Mutating an antibody against a NIPSNAP family protein

The target is a NIPSNAP family protein from a Eubacteriaceae bacterium, and the site is a largely helical surface with many charged side chains.

Target sequence: MVYEMRIYHIAAGKRKELENRFQNVTFSLLEKHGIEVCDYWLDEEGKTLCYICRFGDSAMRNGQWEAFKTDPEWKAAKAKSEEKGALVDKIESYVVMRPDYIRPLWKE

Starting antibody Fv: VH: QVQLQQPGAELVMPGASVKLSCKASGYTFTDHNMHWVKQRPGEGLEWIGEIIPFIDYTNDNQKFKGKATLTVDKSSSTAYMQLSSLTSEDSAVYYCARDVYSARSSRAMDYWGQGTSVTVSS VL: DIQMTQSPSSLSASLGGKVTITCKASQDIFNTLAWYQHKPGKGPRLLIHYASNLAPGIPSRFSGSGSGRDYSFSISNLEPVDIATYYCLQQRGTYTFGAGTKLELK

Predicted complex (target, then binder):
């Protein structure tokens, strides 16, 4: 099991648009491509959005992200939602693994 | 309450076109996808395509390319499917179905219309 | 294209009994599979989404399981209202229904 922590730095004034894209499109497409979201958070000021997702292994992760990024539905959603500017200034990504001393808290 | 209203029946001539309607109510129309599904007499369900009003996108079954055209009228919360160049193979019940969205749920067709029975007769 | 093989095509069972229906996909569909009940003269009804999650208002005697390519659907404690045709639907990419399973009571 491979985990990835993603941190989105939300563009000024774009919080609602980004949340709407996640709720209406992004979560559905992550699921379509087997990218399971473990949990999802917004910071208290609404400037940072983060989530943890998981994969079977690193090769699956690479293939599943490529399939997501090239999905015509995703491309249409990104283009539509960003007609008036990007929703996100920066995305940080960290591939992480669970240490052996930690039991899973999410459904496996 | 979520409702999808479809006309009960359409009788049409071979070679003609028909535009089927699906009037949605009880939810925000642009927040959900609309699917169209075909069932010929004595046969199973067959997916025709979906239209995603939120992003102005259609995902079509290649089998129905040139046969079915999906559109929406956002102002009336109505989805349409136009069937062209009708033949007896197009005689079927046609359902519209709404997608479910949730942050932790897959898409699923959670609400369905009662279907429109299209009969193509000589 | 993803093909779905649904088995059996029909089955007959007794009231209070249990039945199991299977769907096999031609490739991994990442649990993007739903189960539907269809009765003549009505629109289909969603029973299970994401392979194992009950839809709202669906009794717990309906269940789904599986992963990868192999999925199962079961009805326990069968009731007369369960007479219907049942379909799986894979939802990865284009959408594909299984051929359906007609359930009859003995």
């Amino acid at each position: 099991m491979v985990y990835e922590m993603r941190i989105y730095h939300i563009a000024a004034g774009k919080r609602k648009e980004l949340e709407n894209r996640f709720q209406n499109v992004t979560f559905s497409l992550l699921e379509k491509h087997g990218i399971e979201v473990c949990d999802y958070w917004l910071d208290e000021e609404g400037k940072t959005l983060c989530y943890i997702c998981r994969f079977g292994d690193s090769a699956m992760r690479n293939g599943q992200w490529e399939a997501f990024k090239t999905d015509p539905e995703w491309k249409a959603a990104k283009a539509k939602s960003e007609e008036k500017g990007a929703l996100v200034d920066k995305i940080e990504s960290y591939v992480v693994m669970r240490p052996d001393y930690i039991r899973p808290l999410w459904k496996e | 309450q979520v409702q999808l209203q479809q006309p009960g029946a359409e009788l049409v001539m071979p070679g003609a076109s028909v535009k089927l309607s699906c009037k949605a109510s009880g939810y925000t129309f642009t927040d959900h996808n609309m699917h169209w599904v075909k069932q010929r007499p004595g046969e199973g369900l067959e997916w025709i395509g979906e239209i995603i009003p939120f992003i102005d996108y259609t995902n079509d079954n290649q089998k129905f390319k040139g046969k079915a055209t999906l559109t929406v009228d956002k102002s009336s919360s109505t989805a349409y499917m136009q069937l062209s160049s009708l033949t007896s193979e197009d005689s079927a019940v046609y359902y519209c179905a709404r997608d479910v969205y949730s942050a932790r749920s897959s898409r699923a067709m959670d609400y369905w219309g009662q279907g429109t029975s299209v009969t193509v007769s000589s | 294209d993803i093909q779905m093989t649904q088995s059996p095509s029909s089955l007959s069972a007794s009231l209070g009994g249990k039945v199991t229906i299977t769907c096999k996909a031609s490739q991994d569909i990442f649990n993007t599979l739903a189960w539907y009940q269809h009765k003549p003269g009505k629109g289909p009804r969603l029973l299970i989404h994401y392979a194992s999650n009950l839809a709202p208002g669906i009794p717990s005697r309906f269940s789904g399981s599986g992963s990868g390519r192999d999925y199962s659907f079961s009805i326990s404690n069968l009731e007369p209202v369960d007479i219907a045709t049942y379909y799986c639907l894979q939802q990865r990419g284009t959408y594909t229904f299984g051929a359906g399973t007609k359930l009859e009571l003995k």

Antibody residues carry HC for heavy chain or LC for light chain, and unprefixed residues belong to the target. Numbering runs sequentially along each chain. Each candidate is built on the template, the best design so far. All structures and outcomes here are computed predictions, not measurements.

Suppose we can only afford mutations that improve predicted binding. Does HC I52L/Y57V/A103S qualify?

Result: It doesn't; predicted binding goes down. In the template, HC I52 rests on E73, HC Y57 covers P72, E73 and A76, and HC A103 meets F27. The candidate cannot be placed reliably. Lost packing may contribute, but no single mutation can be blamed.

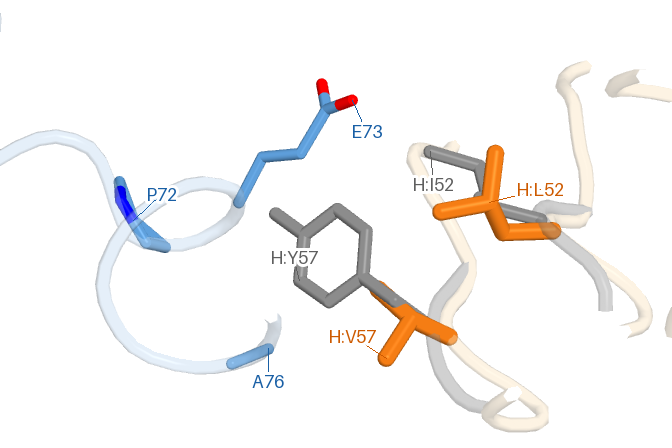
HC Y57V/I52L on the template's pose near target P72, E73 and A76, with old side chains gray, new ones orange and target residues blue. Throughout, dashed lines are the polar contacts of just the one model drawn; a bond that most other predictions lack is treated as absent in the text.

Where does LC T32L belong: stronger binder, weaker binder, or no change?

Result: Weaker binder, as modelled. The small, polar threonine lies against E31 and K32. Leucine leaves the pose uncertain, perhaps because its hydrocarbon offers those charges no partner.

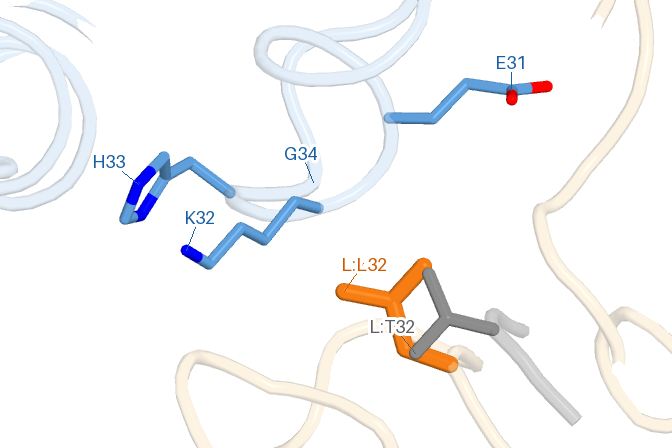
LC T32L beside target E31, K32, H33 and G34.

Is predicted binding worse or better with HC A103F/R104N/S106E?

Result: Worse. In the template's third heavy loop, HC A103 contacts F27, HC R104 grazes V37 through D39, and the HC S106 backbone hydrogen-bonds to E31. The new glutamate might repel E31, but without a dependable pose or separate tests, the cause stays open.

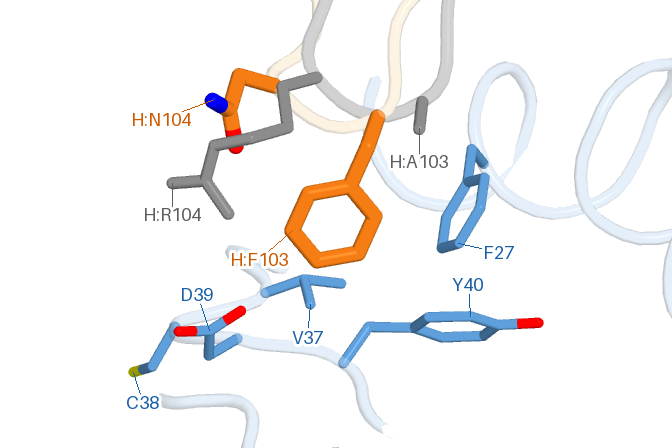
HC A103F/R104N with target F27 and V37 through Y40.

Should we expect LC G93Y to keep, gain or lose binding?

Result: Expect it to lose binding. The glycine only brushes K32, and tyrosine yields no convincing arrangement. This turn of the third light loop may need glycine's size or flexibility.

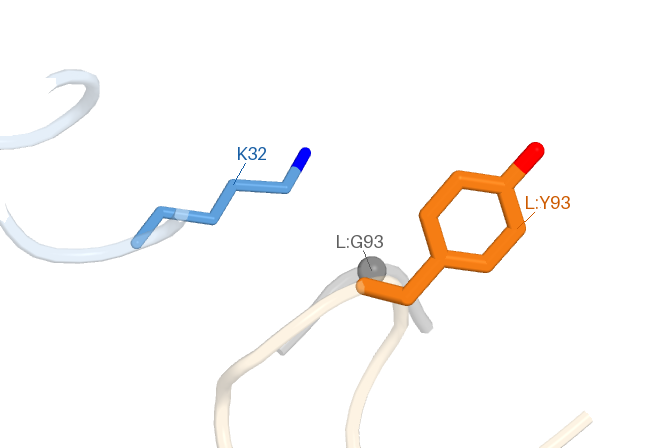
LC G93Y on the template's pose, near target K32.

Is HC Y101L likely to strengthen binding?

Result: No, it is predicted to be about neutral, and the template stays. Tyrosine hydrogen-bonds to the N24 backbone and leans on N24 and S28. The leucine candidate has no trustworthy pose, so contacts do not explain the tie.

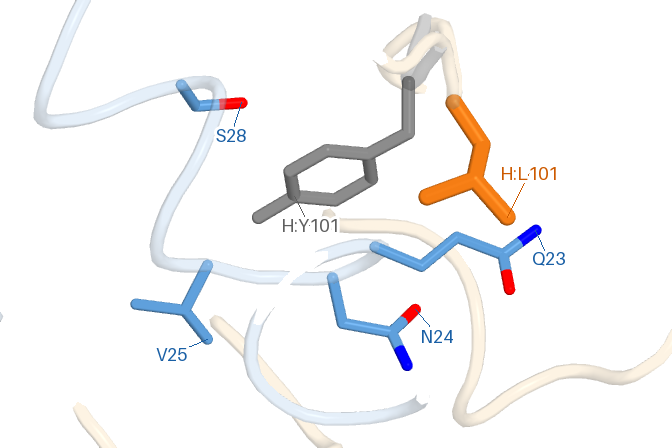
HC Y101L with target Q23, N24, V25 and S28.

Will LC Q91R let the antibody engage the target more strongly?

Result: Yes, far more strongly in the prediction, and this becomes the template. Glutamine scarcely reaches K32, whereas the longer, positive arginine forms a salt bridge with E31.

The whole pose also shifts. HC D31 gains a hydrogen bond to N20, and HC N33 gains one to the N24 backbone. HC I52 moves from E73 to V25, while HC F54 leaves N24 and V25. The benefit plausibly reflects both the charge pair and this reseating.

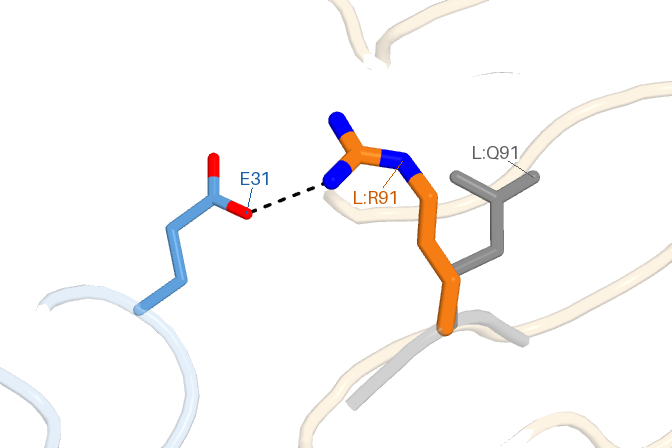
LC Q91R and target E31, with the old antibody laid onto the new pose.

Does HC N33L earn a place in our budget?

Result: It doesn't; predicted binding falls steeply. Asparagine sits against N24 and hydrogen-bonds to its backbone. Leucine is similar in size, but its side chain cannot make that bond, which may be why no clear pose emerges.

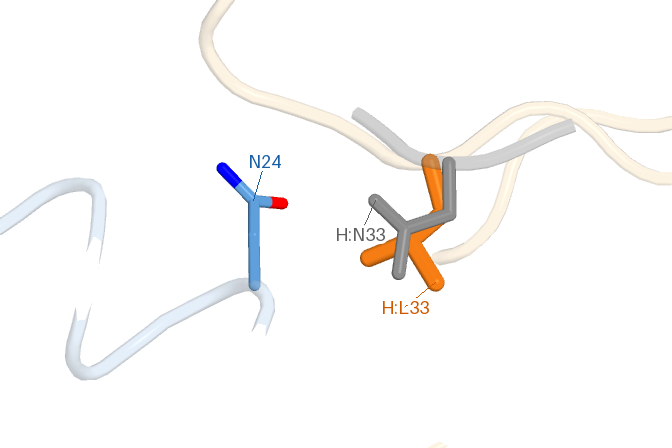
HC N33L beside target N24.

Which bin takes LC T32R: stronger, weaker, or unchanged?

Result: Weaker, by prediction. Arginine keeps threonine's contact with E31 and adds a salt bridge to it. Elsewhere, however, HC D31 loses its bond to N20, HC F54 its contact with E17, and HC D56 its salt bridge with K80. A second arginine at E31 apparently does not repay those losses.

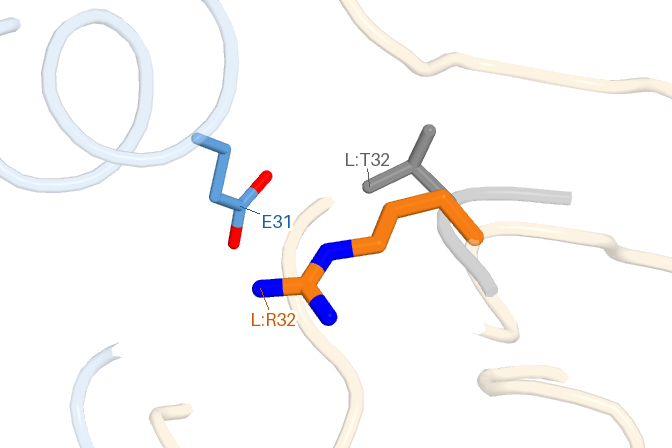
LC T32R beside target E31.

Does HC F54E make computed binding worse or better?

Result: Far worse. The phenylalanine ring lies across E17, N20, R21 and S81, and glutamate gives no reliable placement. Even polar residues offer carbon surfaces for packing. Glutamate probably covers them poorly and may also repel E17.

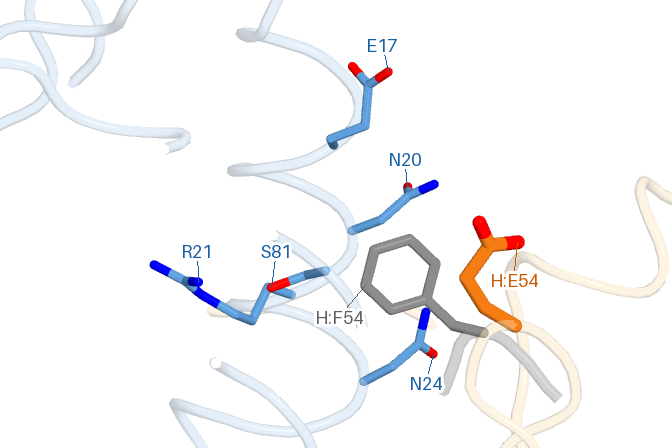
HC F54E on the template's pose, among target E17, N20, R21, N24 and S81.

Would you expect HC I52V/Y57L with LC F30Y to keep, gain or lose binding?

Result: A gain is predicted, and all three mutations enter the template. HC V52 keeps the contact with V25, and LC Y30 the one with G34. Where tyrosine met E73 and A76, HC L57 lies along A76, A77 and K80, whose methyl groups and lysine stem should suit leucine.

Nearby, the HC T30 backbone replaces HC D31 in bonding to N20, HC F54 trades R21 and S81 for K16, and HC I55 picks up S81. The credit cannot be assigned to any one mutation.

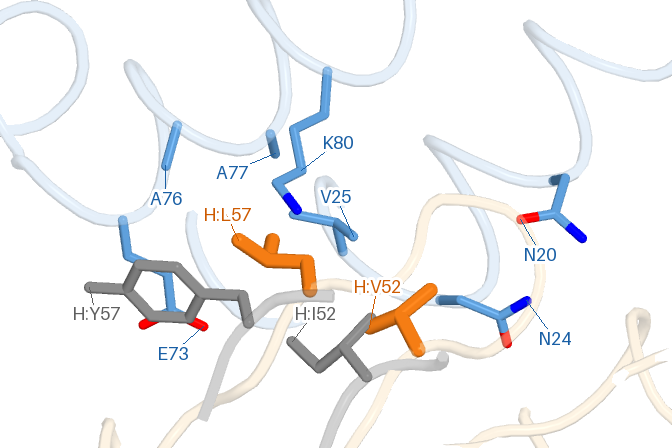
HC Y57L/I52V with target V25, E73, A76, A77 and K80.

Is HC F54P likely to tighten binding?

Result: No, it is predicted to weaken binding greatly. Phenylalanine now spans K16, E17 and N20, and with proline the placement becomes doubtful. Proline restricts the backbone and, like glutamate, removes the broad ring, suggesting that the ring itself matters.

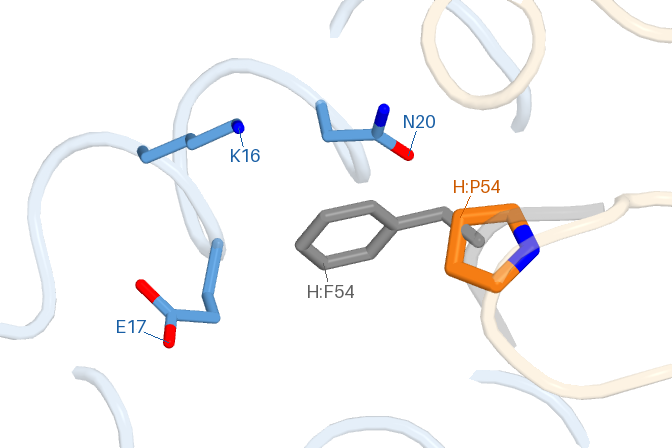
HC F54P on the template's pose, near target K16, E17 and N20.

Will HC I55K give the antibody a firmer hold?

Result: No, the modelled hold is much weaker. Isoleucine nestles against A77, K80 and S81, while the lysine candidate has no settled pose. Losing a branched hydrophobic group and putting positive charge beside K80 could both hurt.

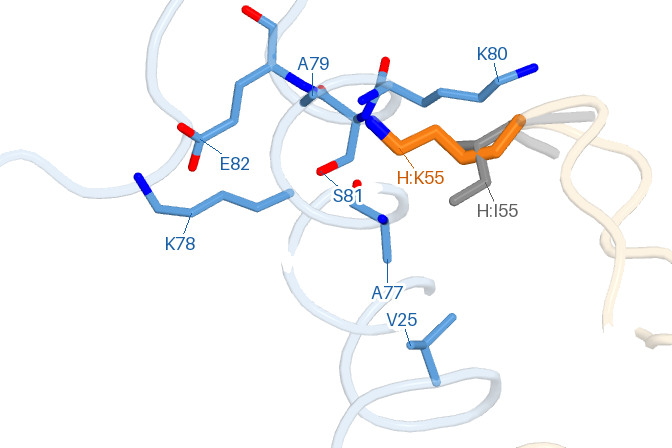
HC I55K on the template's pose, with target V25 and A77 through E82.

If we pay only for improvements, does HC H32N/V52I with LC R91H qualify?

Result: It doesn't; predicted binding drops. HC position 32 still skims N24, and HC position 52 still meets V25, but LC H91 hardly reaches E31. HC S106 gains a hydrogen bond to E31, HC T30 loses its bond to N20, and HC F54 swaps K16 for R21. The lost salt bridge is a plausible cause, though it is not tested alone.

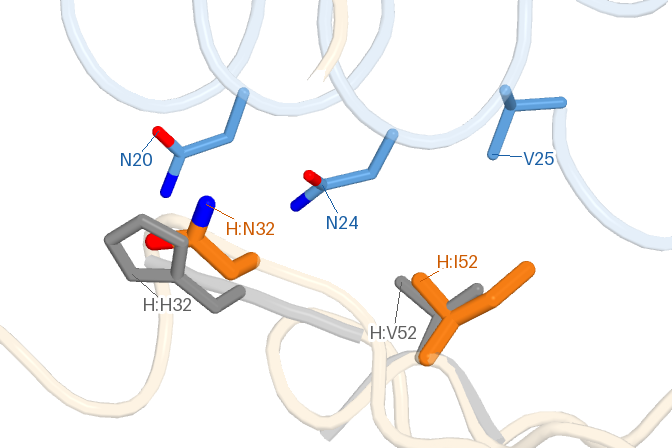
HC V52I/H32N with target N20, N24 and V25.

How would you sort HC D31F/S105T with LC R91L: stronger, weaker, or no change?

Result: A far weaker predicted binder. In the template, the HC D31 backbone bonds to N24, HC S105 lightly touches E31, and LC R91 pairs with E31. Leucine cannot keep that salt bridge, but the candidate's pose is unresolved and the heavy-chain mutations may contribute too.

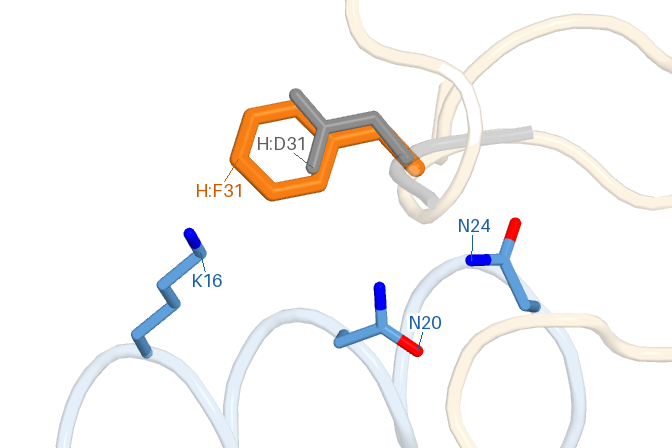
HC D31F on the template's pose, near target K16, N20 and N24.

Is modelled binding worse or better with HC S105R and LC Y30G/N53T?

Result: Worse. Serine only grazed E31, while HC R105 lies against V37 and hydrogen-bonds to its backbone. However, LC G30 gives up G34, and HC L57 loses K80. LC position 53 makes no lasting contact either way. The lost packing may outweigh the new bond.

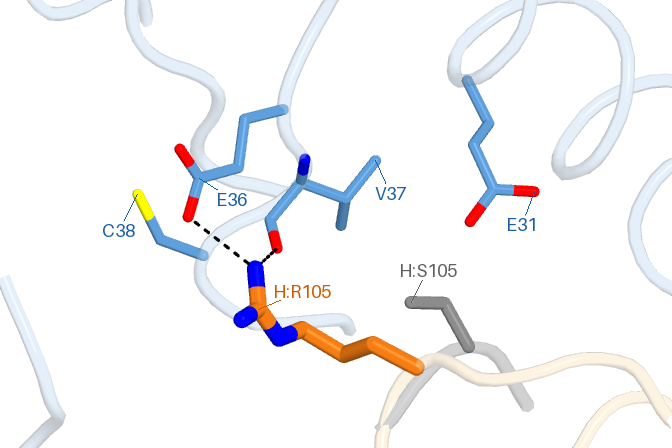
HC S105R with target E31, E36, V37 and C38.

The best design overall carries HC I52V/Y57L and LC F30Y/Q91R. Its predicted binding is far better than the start's, and its interface is modelled with moderate confidence.

Final sequence: VH: QVQLQQPGAELVMPGASVKLSCKASGYTFTDHNMHWVKQRPGEGLEWIGEIVPFIDLTNDNQKFKGKATLTVDKSSSTAYMQLSSLTSEDSAVYYCARDVYSARSSRAMDYWGQGTSVTVSS VL: DIQMTQSPSSLSASLGGKVTITCKASQDIYNTLAWYQHKPGKGPRLLIHYASNLAPGIPSRFSGSGSGRDYSFSISNLEPVDIATYYCLQRRGTYTFGAGTKLELK

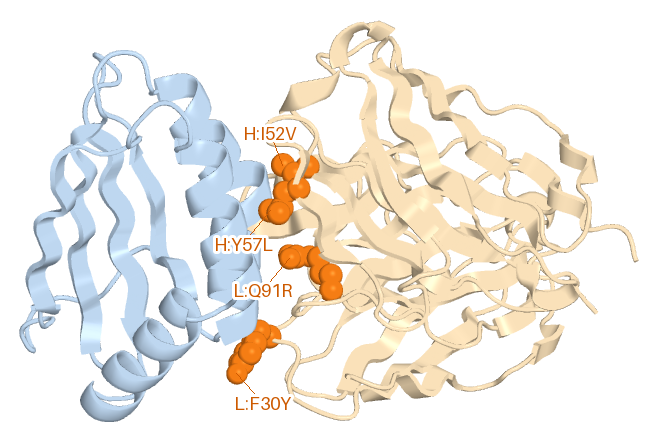
The final complex, with the target pale blue, the antibody pale orange and side chains that differ from the start as orange spheres.

So what does this target want? The predictions most clearly favor arginine at LC 91, paired with E31. In the second heavy loop they favor hydrophobic packing: an aromatic ring at HC 54 over K16, E17 and N20, and a branched side chain at HC 55 against A77, K80 and S81. They also favor asparagine at HC 33, bonding to the N24 backbone. HC V52, HC L57 and LC Y30 are supported only as a group.

The predictions argue against glutamate or proline at HC 54, lysine at HC 55, leucine at HC 33, and bulky replacements at LC 32 or LC 93. An added contact appears to help only when it outweighs what the rest of the interface gives up.